Q: The target is ribosomal RNA large subunit methyltransferase H from Alphaproteobacteria: MKYNIYAIGNMRRSPEAEIFLKYSKRIKNIEFFEYVSNFDEKNKKINDESKKLLSMIKNNGKKILLDEKGKILSSFEFSKLISDWRNHGHNIINFLIGGADGVNENISKNVDLTISLSNMTFPHMIARIVLVEQIYRSETIINNHPYHKI

The starting minibinder is: DEEEVEIVFSSIEEAMELYFAVAAAATEGGLDYLIRFKTFEDDDGEQRYSVIFPASFLPLLEQ

Predicted complex (target, then binder):
């Protein structure tokens, strides 16, 4: 399985960014795409970011949007989703993370699933850490590795 | 889109240092940008780390 994470926003040097990148080391095949838009006007910026998130995907893999209004999954449900897609020949998963002001309506119509990590709001870097940790946890559940501790 | 440069490392720490340097330089330049970080196994099964960025950023890193 290959995992792609497409994110809006600058990942600055911080303890959080180091945790995010070092968690990525635990995942055999992962790639991160960071896009920053130069538009100042909010609606133009959101539209440019939303269009860019979709256009960066150069594969036919599954697309998951991370959004507050998305479906909340348990770690087991998330691992089951990944396992089921893998078993049906879908070997690439593309995660999309919008900027601080979210995404436009067009992006949610063009993804396979919209999920939320929590009913709580997280800082953008914390959300990225949670995502890569849950990807790794899902791999350990699929492979029955003792890390996952259900 | 733009021509990209890929720099491959055996050390995630070295890759992280380049990634942060590229991101900082692009932000200070006021550029819209796409930066990529990749983990992968090479043909020999060795874990590698790549930073991929627009070739136009190379002069910014030399400041």
């Amino acid at each position: 399985m290959k995992y792609n994470i497409y994110a809006i926003g600058n990942m600055r040097r911080s303890p959080e960014a180091e945790i995010f990148l070092k968690y990525s080391k635990r995942i055999k095949n992962i790639e991160f795409f960071e896009y920053v838009s130069n538009f100042d006007e909010k609606n133009k910026k959101i539209n440019d970011e939303s269009k860019k998130l979709l256009s960066m995907i150069k594969n036919n893999g599954k697309k998951i949007l991370l959004d507050e209004k998305g479906k909340i999954l348990s770690s087991f449900e998330f691992s089951k989703l990944i396992s089921d897609w893998r078993n049906h020949g879908h070997n690439i998963i593309n995660f999309l993370i919008g900027g601080a002001d979210g995404v436009n309506e067009n992006i949610s119509k063009n993804v396979d699933l919209t999920i939320s990590l929590s009913n709580m709001t997280f800082p953008h870097m914390i959300a990225r850490i949670v995502l890569v940790e849950q990807i790794y946890r899902s791999e350990t559940i699929i492979n029955n590795h003792p890390y996952h501790k259900i | 889109d733009e021509e990209e440069v890929e720099i491959v490392f055996s050390s995630i720490e070295e890759a992280m240092e380049l990634y942060f340097a590229v991101a900082a330089a692009a932000t200070e330049g006021g550029l819209d940008y796409l930066i990529r970080f990749k983990t992968f196994e090479d043909d020999d099964g060795e874990q590698r780390y790549s930073v991929i960025f627009p070739a136009s950023f190379l002069p910014l890193l030399e400041q």

A: All structures and effects on binding here are computed by a model, and none has been measured.

Q: The first step is I35→A in the binder's second strand, where I35 makes a backbone hydrogen bond with target E34. How is predicted binding affected?

A: Negatively, and the model cannot place the binder with confidence. Alanine can make the same backbone bond, so isoleucine's bulk may be supporting the strand. The starting design remains the reference, the best so far.

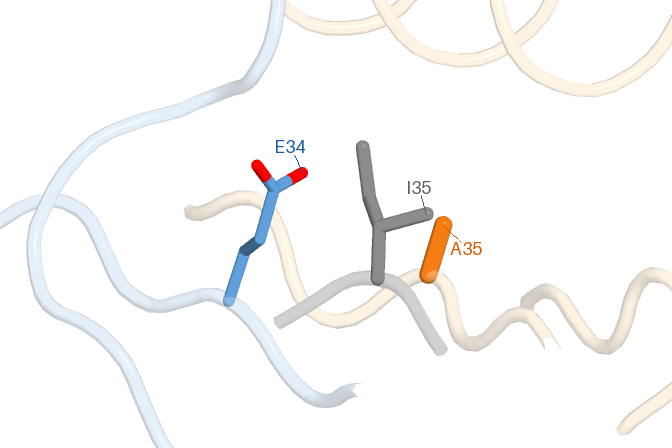
I35→A beside target E34, with the old side chain gray, the new one orange and target residues blue. Dashes in these pictures mark polar contacts in a single prediction; the text counts only contacts that most of the models share.

Q: On that strand, F40 only grazes target K28 and N29. How does F40→N affect the computed favourability of binding?

A: It is essentially unaffected. Asparagine still brushes K28, and the ring seems dispensable. The reference stays.

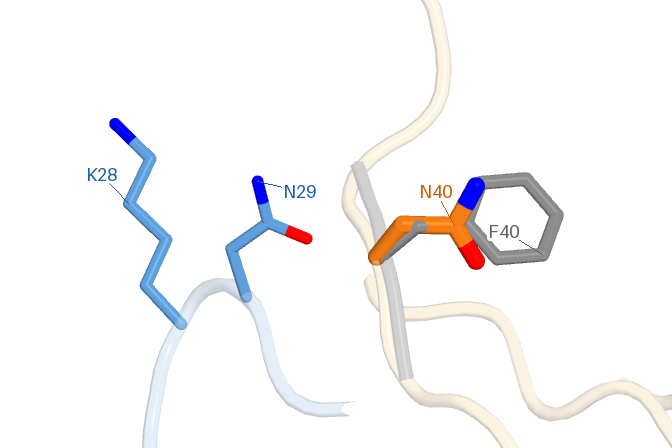
F40→N with target K28 and N29.

Q: Binder loop residue L31 lightly touches target V36 and N38. What does L31→H do to predicted affinity?

A: It leaves it about the same and is not kept. Histidine is just as peripheral, and binder G30 loses its backbone bond to N38 at no evident cost.

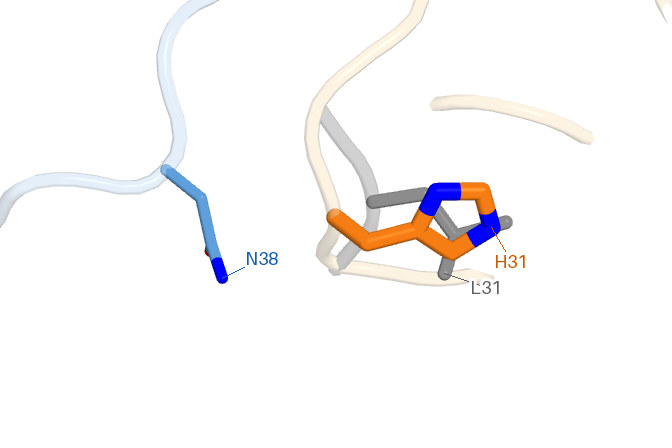
L31→H near target N38.

Q: E13, in the binder's first helix, skims target K22. Is the E13→K variant predicted to gain or lose affinity?

A: Neither, so the reference holds. Lysine finds no lasting contact, suggesting that this charge lies too far out to matter.

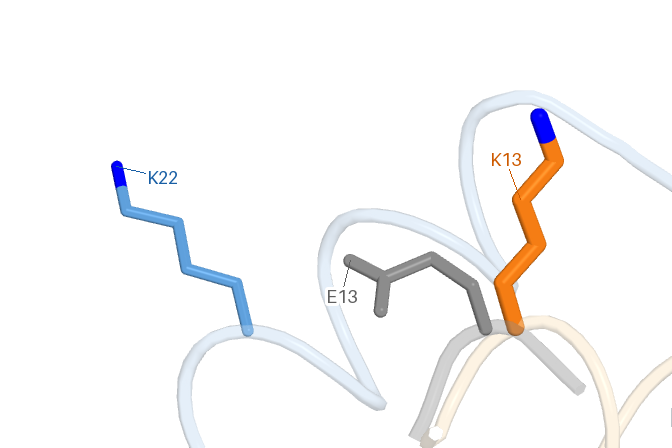
E13→K near target K22.

Q: Next is M16→Y + R36→N + F37→L + Q47→H. Helical M16 rests on target E18, L21 and K22. In the strands, R36 forms a salt bridge with target E31 and lies against F33, F37 contacts target L21 and pairs with F32, and Q47 grazes target K28. Is this a stronger predicted partner than the reference?

A: No, a weaker one, and it is dropped. Y16 retains only L21, L37 loses L21, N36 swaps the salt bridge for a hydrogen bond, and H47 has no stable contact. Any of these could contribute.

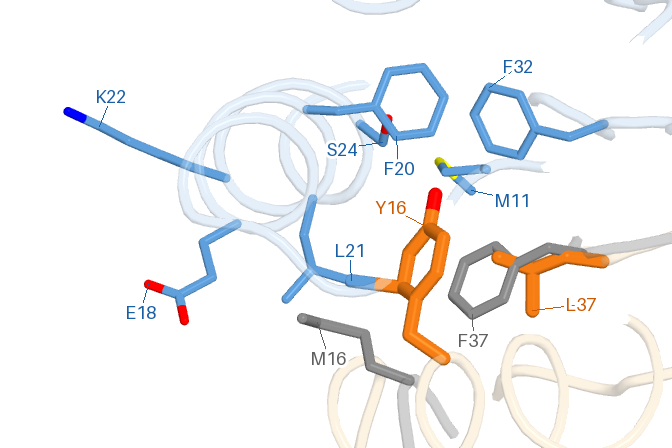
M16→Y + F37→L amid target residues including E18, L21, K22 and F32.

Q: Y33, on the binder's second strand, hydrogen-bonds to target N10 and meets V36 through both backbone and side chain. How is modelled binding affected by Y33→F?

A: It isn't, really, and tyrosine stays. Phenylalanine keeps the V36 contacts and leans on N10, so the hydroxyl appears optional.

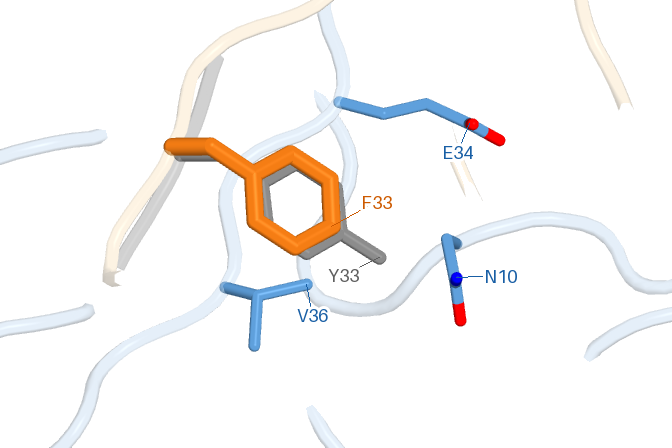
Y33→F with target N10, E34 and V36.

Q: Consider Y19→K + F20→N + G30→S + Y49→Q. In the helix, Y19 touches target M11 and hydrogen-bonds to E34, while F20 nestles among target R12, R13, A17, E18 and L21. G30's backbone bonds to target N38, and third-strand Y49 lies on target K25. What happens to the computed favourability of binding?

A: It falls sharply, with no reliable placement, and the set is rejected. Replacing aromatic rings with polar groups plausibly strips away nonpolar packing, though no single mutation can be blamed.

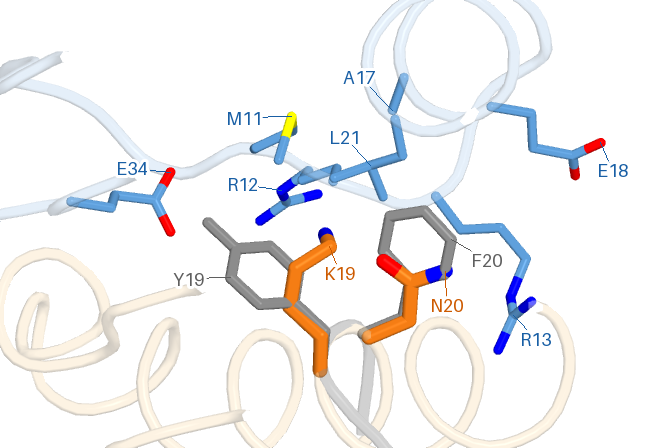
F20→N + Y19→K laid onto the reference pose, near target residues including M11, R13, L21 and E34.

Q: Now take Y19→L + F20→Y + F37→Y + K38→M. The three rings start with the contacts already described, and binder K38 lies against target E31. What does this do to predicted affinity?

A: It reduces it, so the reference stands. L19 loses the E34 bond and hardly reaches M11, Y20 trades E18 and L21 for M11, and Y37 also leaves L21. M38 still touches E31. Looser packing around target L21 is one possible cause.

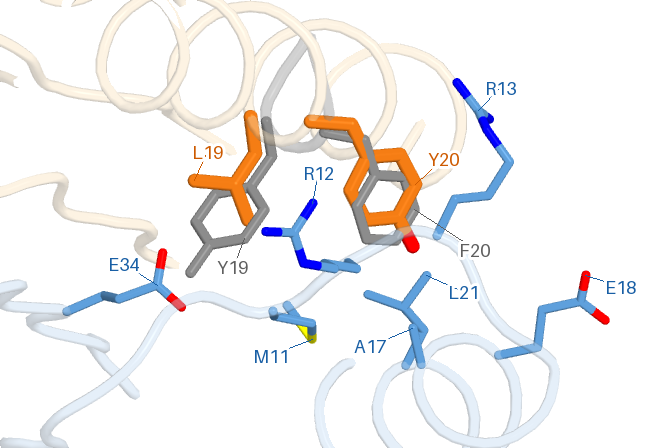
F20→Y + Y19→L near target residues including M11, E18, L21 and E34.

Q: In the binder's helix, E17 forms a salt bridge with target R13, and in its third strand I52 skirts target E31. L31 grazes target V36 and N38, and I35 pairs with target E34. Is E17→D + L31→N + I35→H + I52→Y predicted to gain or lose affinity?

A: To lose it, and it is set aside. The bound arrangement is uncertain, so contacts offer no explanation. Position 35 is a suspect, given the alanine result.

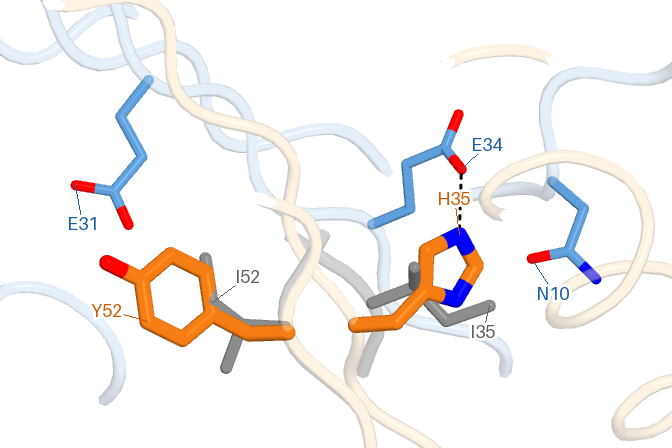
I35→H + I52→Y with target N10, E31 and E34.

Q: The next step is F20→M + Y33→I + L34→F + I52→T. Binder F20 sits between target R13 and L21, Y33 meets N10 and V36, L34 packs against F33 and M56, and I52 skirts E31. Does the target get a stronger predicted partner?

A: No, a weaker one, with no dependable pose, and it is discarded. These side chains stay mostly hydrophobic, so shape may matter as well as greasiness.

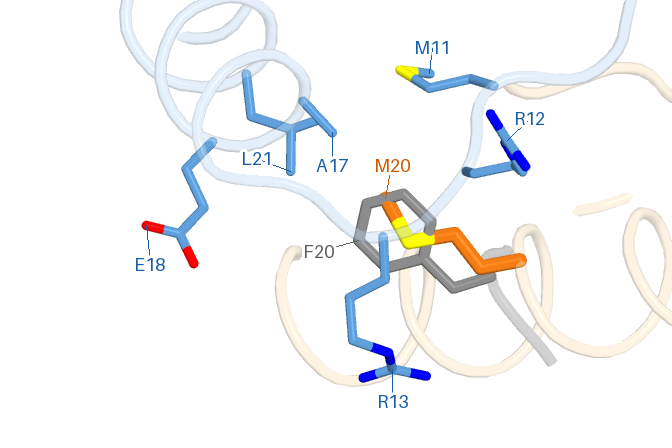
F20→M among target M11, R12, R13, A17, E18 and L21.

Q: Binder E17 bridges to target R13, I35 pairs with target E34, and R36 and K38 both meet target E31. How is predicted binding affected by E17→K + I35→P + R36→T + K38→E?

A: Very negatively. The model finds no convincing complex, and the reference is unchanged. Proline lacks the backbone NH used in strand pairing, threonine cannot form a salt bridge, and both charge reversals invite repulsion. All are plausible causes.

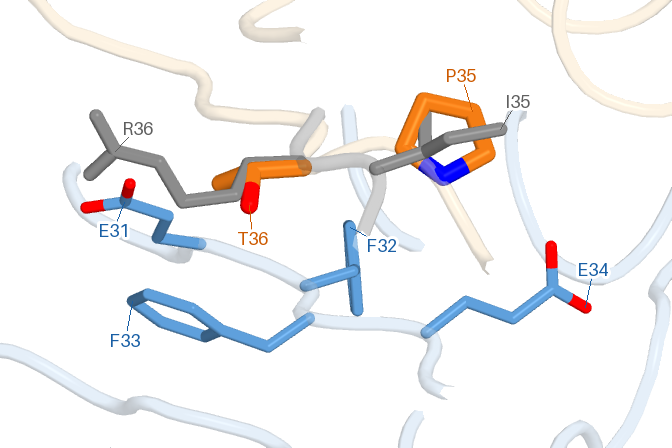
R36→T + I35→P laid onto the reference pose beside target E31, F32, F33 and E34.

Q: Binder M16 spans target E18, L21 and K22. How does M16→E alone affect the computed favourability of binding?

A: It goes down, so methionine stays. Glutamate keeps only L21 and makes no salt bridge with K22. A charge probably fits poorly beside that leucine and the acidic E18.

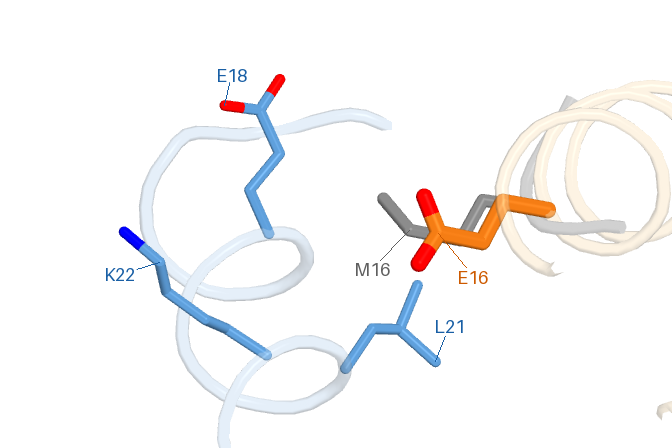
M16→E with target E18, L21 and K22.

Q: Next is T27→S + I35→L + E41→D + Y49→F. On the binder, helical T27 hydrogen-bonds to target N10, I35 pairs with target E34, E41 forms a salt bridge with target K28, and Y49 rests on target K25. What does this do to predicted affinity?

A: It raises it, and this becomes the reference. S27, L35 and F49 preserve the old contacts, while D41 touches K28 without the salt bridge. Binder I12, Y19 and F20 gain packing on target L21, E34 and M11 respectively. Similar shifts occur in unimproved variants, so the gain has no clear source.

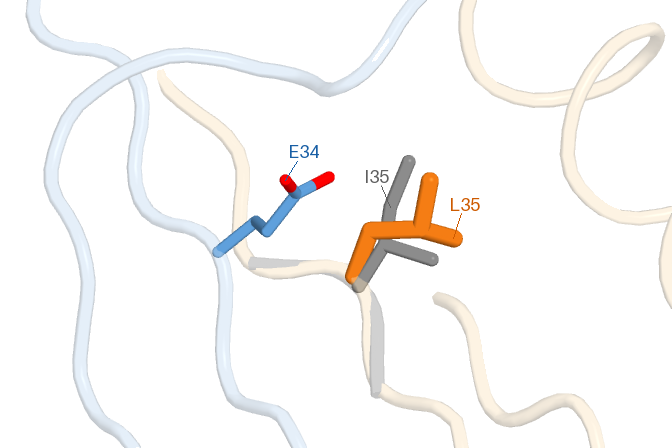
I35→L beside target E34.

Q: In this reference, binder loop residue D32 touches target S37 and N38, hydrogen-bonds to N38's backbone and lies near target D48. Is D32→P predicted to gain or lose affinity?

A: To gain a great deal, making it the new reference. Proline settles against target Y35 and N38. Elsewhere some packing is exchanged, with binder M16 picking up target E18 and K22, and Y19 reaching target F32. Ending the repulsion from D48, and perhaps stiffening the loop, likely outweighs the lost hydrogen bond.

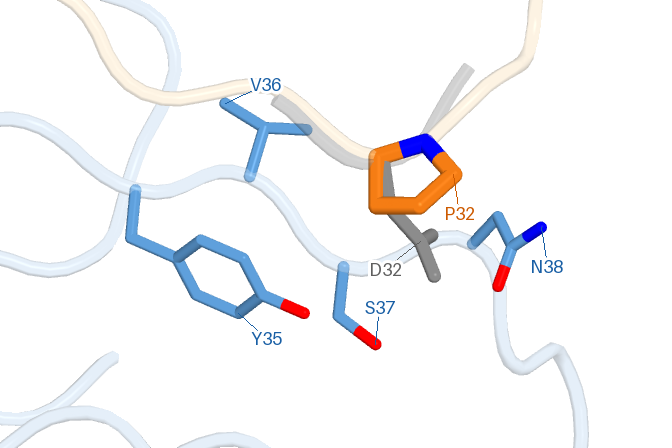
D32→P with target Y35, V36, S37 and N38.

Q: A24, in the binder's helix, has no persistent target contact. Does A24→S make a stronger predicted partner?

A: No, an equivalent one, and alanine stays. Serine makes no steady contact either, which probably explains the tolerance.

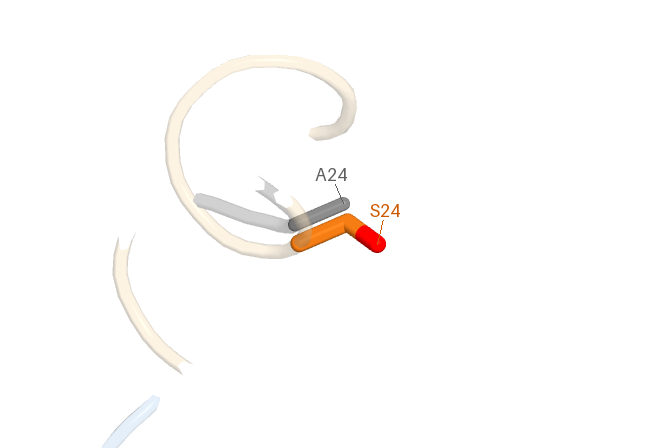
A24→S, with no target residue close enough to draw.

Q: Binder L35 pairs through its backbone with target E34. How is modelled binding affected by L35→Q?

A: Very negatively, so leucine is retained. The backbone bond survives, though binder L34 loses target Y35. Taken with the alanine result, this suggests a need for a substantial aliphatic side chain, possibly to brace the binder's own fold.

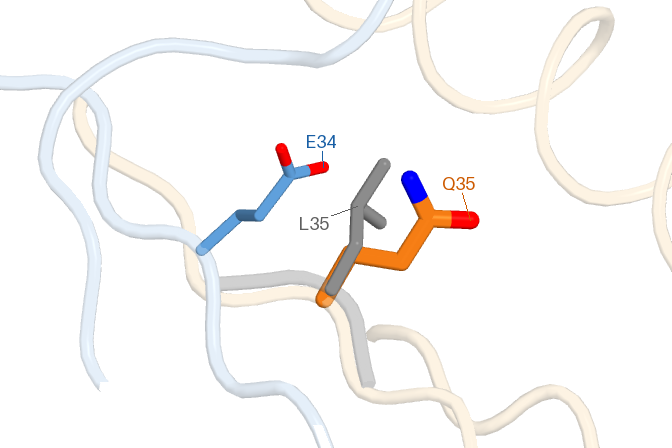
L35→Q beside target E34.

Q: Binder M16 lies across target E18, L21 and K22 in the reference. How does M16→L affect the computed favourability of binding?

A: It drops steeply, and the mutation is rejected. Leucine holds only L21, as tyrosine and glutamate did. Binder F20 also loses E18 and L21, and Y19 loses target F32. Methionine's long, flexible, unbranched chain seems to fit in a way the others cannot.

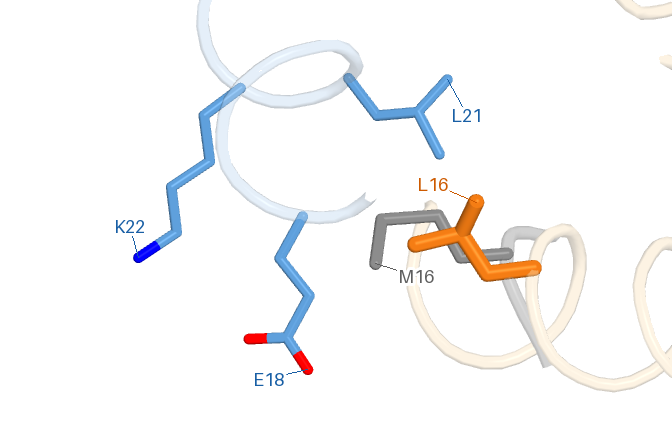
M16→L with target E18, L21 and K22.

Q: Which design is best overall?

A: The one carrying T27→S + D32→P + I35→L + E41→D + Y49→F. It is predicted to bind far better than the start, with a confidently modelled interface.

Its sequence is: DEEEVEIVFSSIEEAMELYFAVAAAASEGGLPYLLRFKTFDDDDGEQRFSVIFPASFLPLLEQ

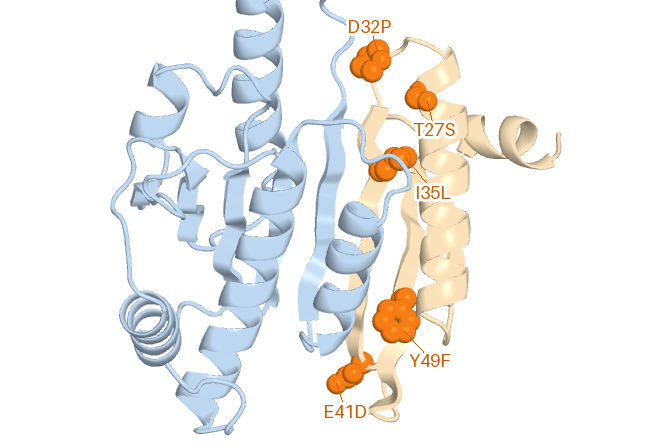
The final complex, with the target pale blue, the binder pale orange and side chains that differ from the start as orange spheres.

Q: What does this target want from a binder?

A: The predictions favor a strand whose backbone pairs with target I30, F32, E34 and V36 through binder positions 39, 37, 35 and 33. Position 35 suits leucine or isoleucine, and 33 accepts tyrosine or phenylalanine. Proline at 32 is the clearest single gain.

Alongside, they favor a helix presenting methionine at 16 to target E18, L21 and K22. Binder Y19, F20 and F37 add aromatic packing, L34 covers target F33 and M56, and E17 and R36 complement target R13 and E31. Those six change only in combinations, so their individual worth is less certain. Binder positions 13, 24, 31 and 40 tolerate the substitutions tried.

The predictions argue against an acid at 32 near target D48, a small or polar residue at 35, and replacing M16, even with leucine.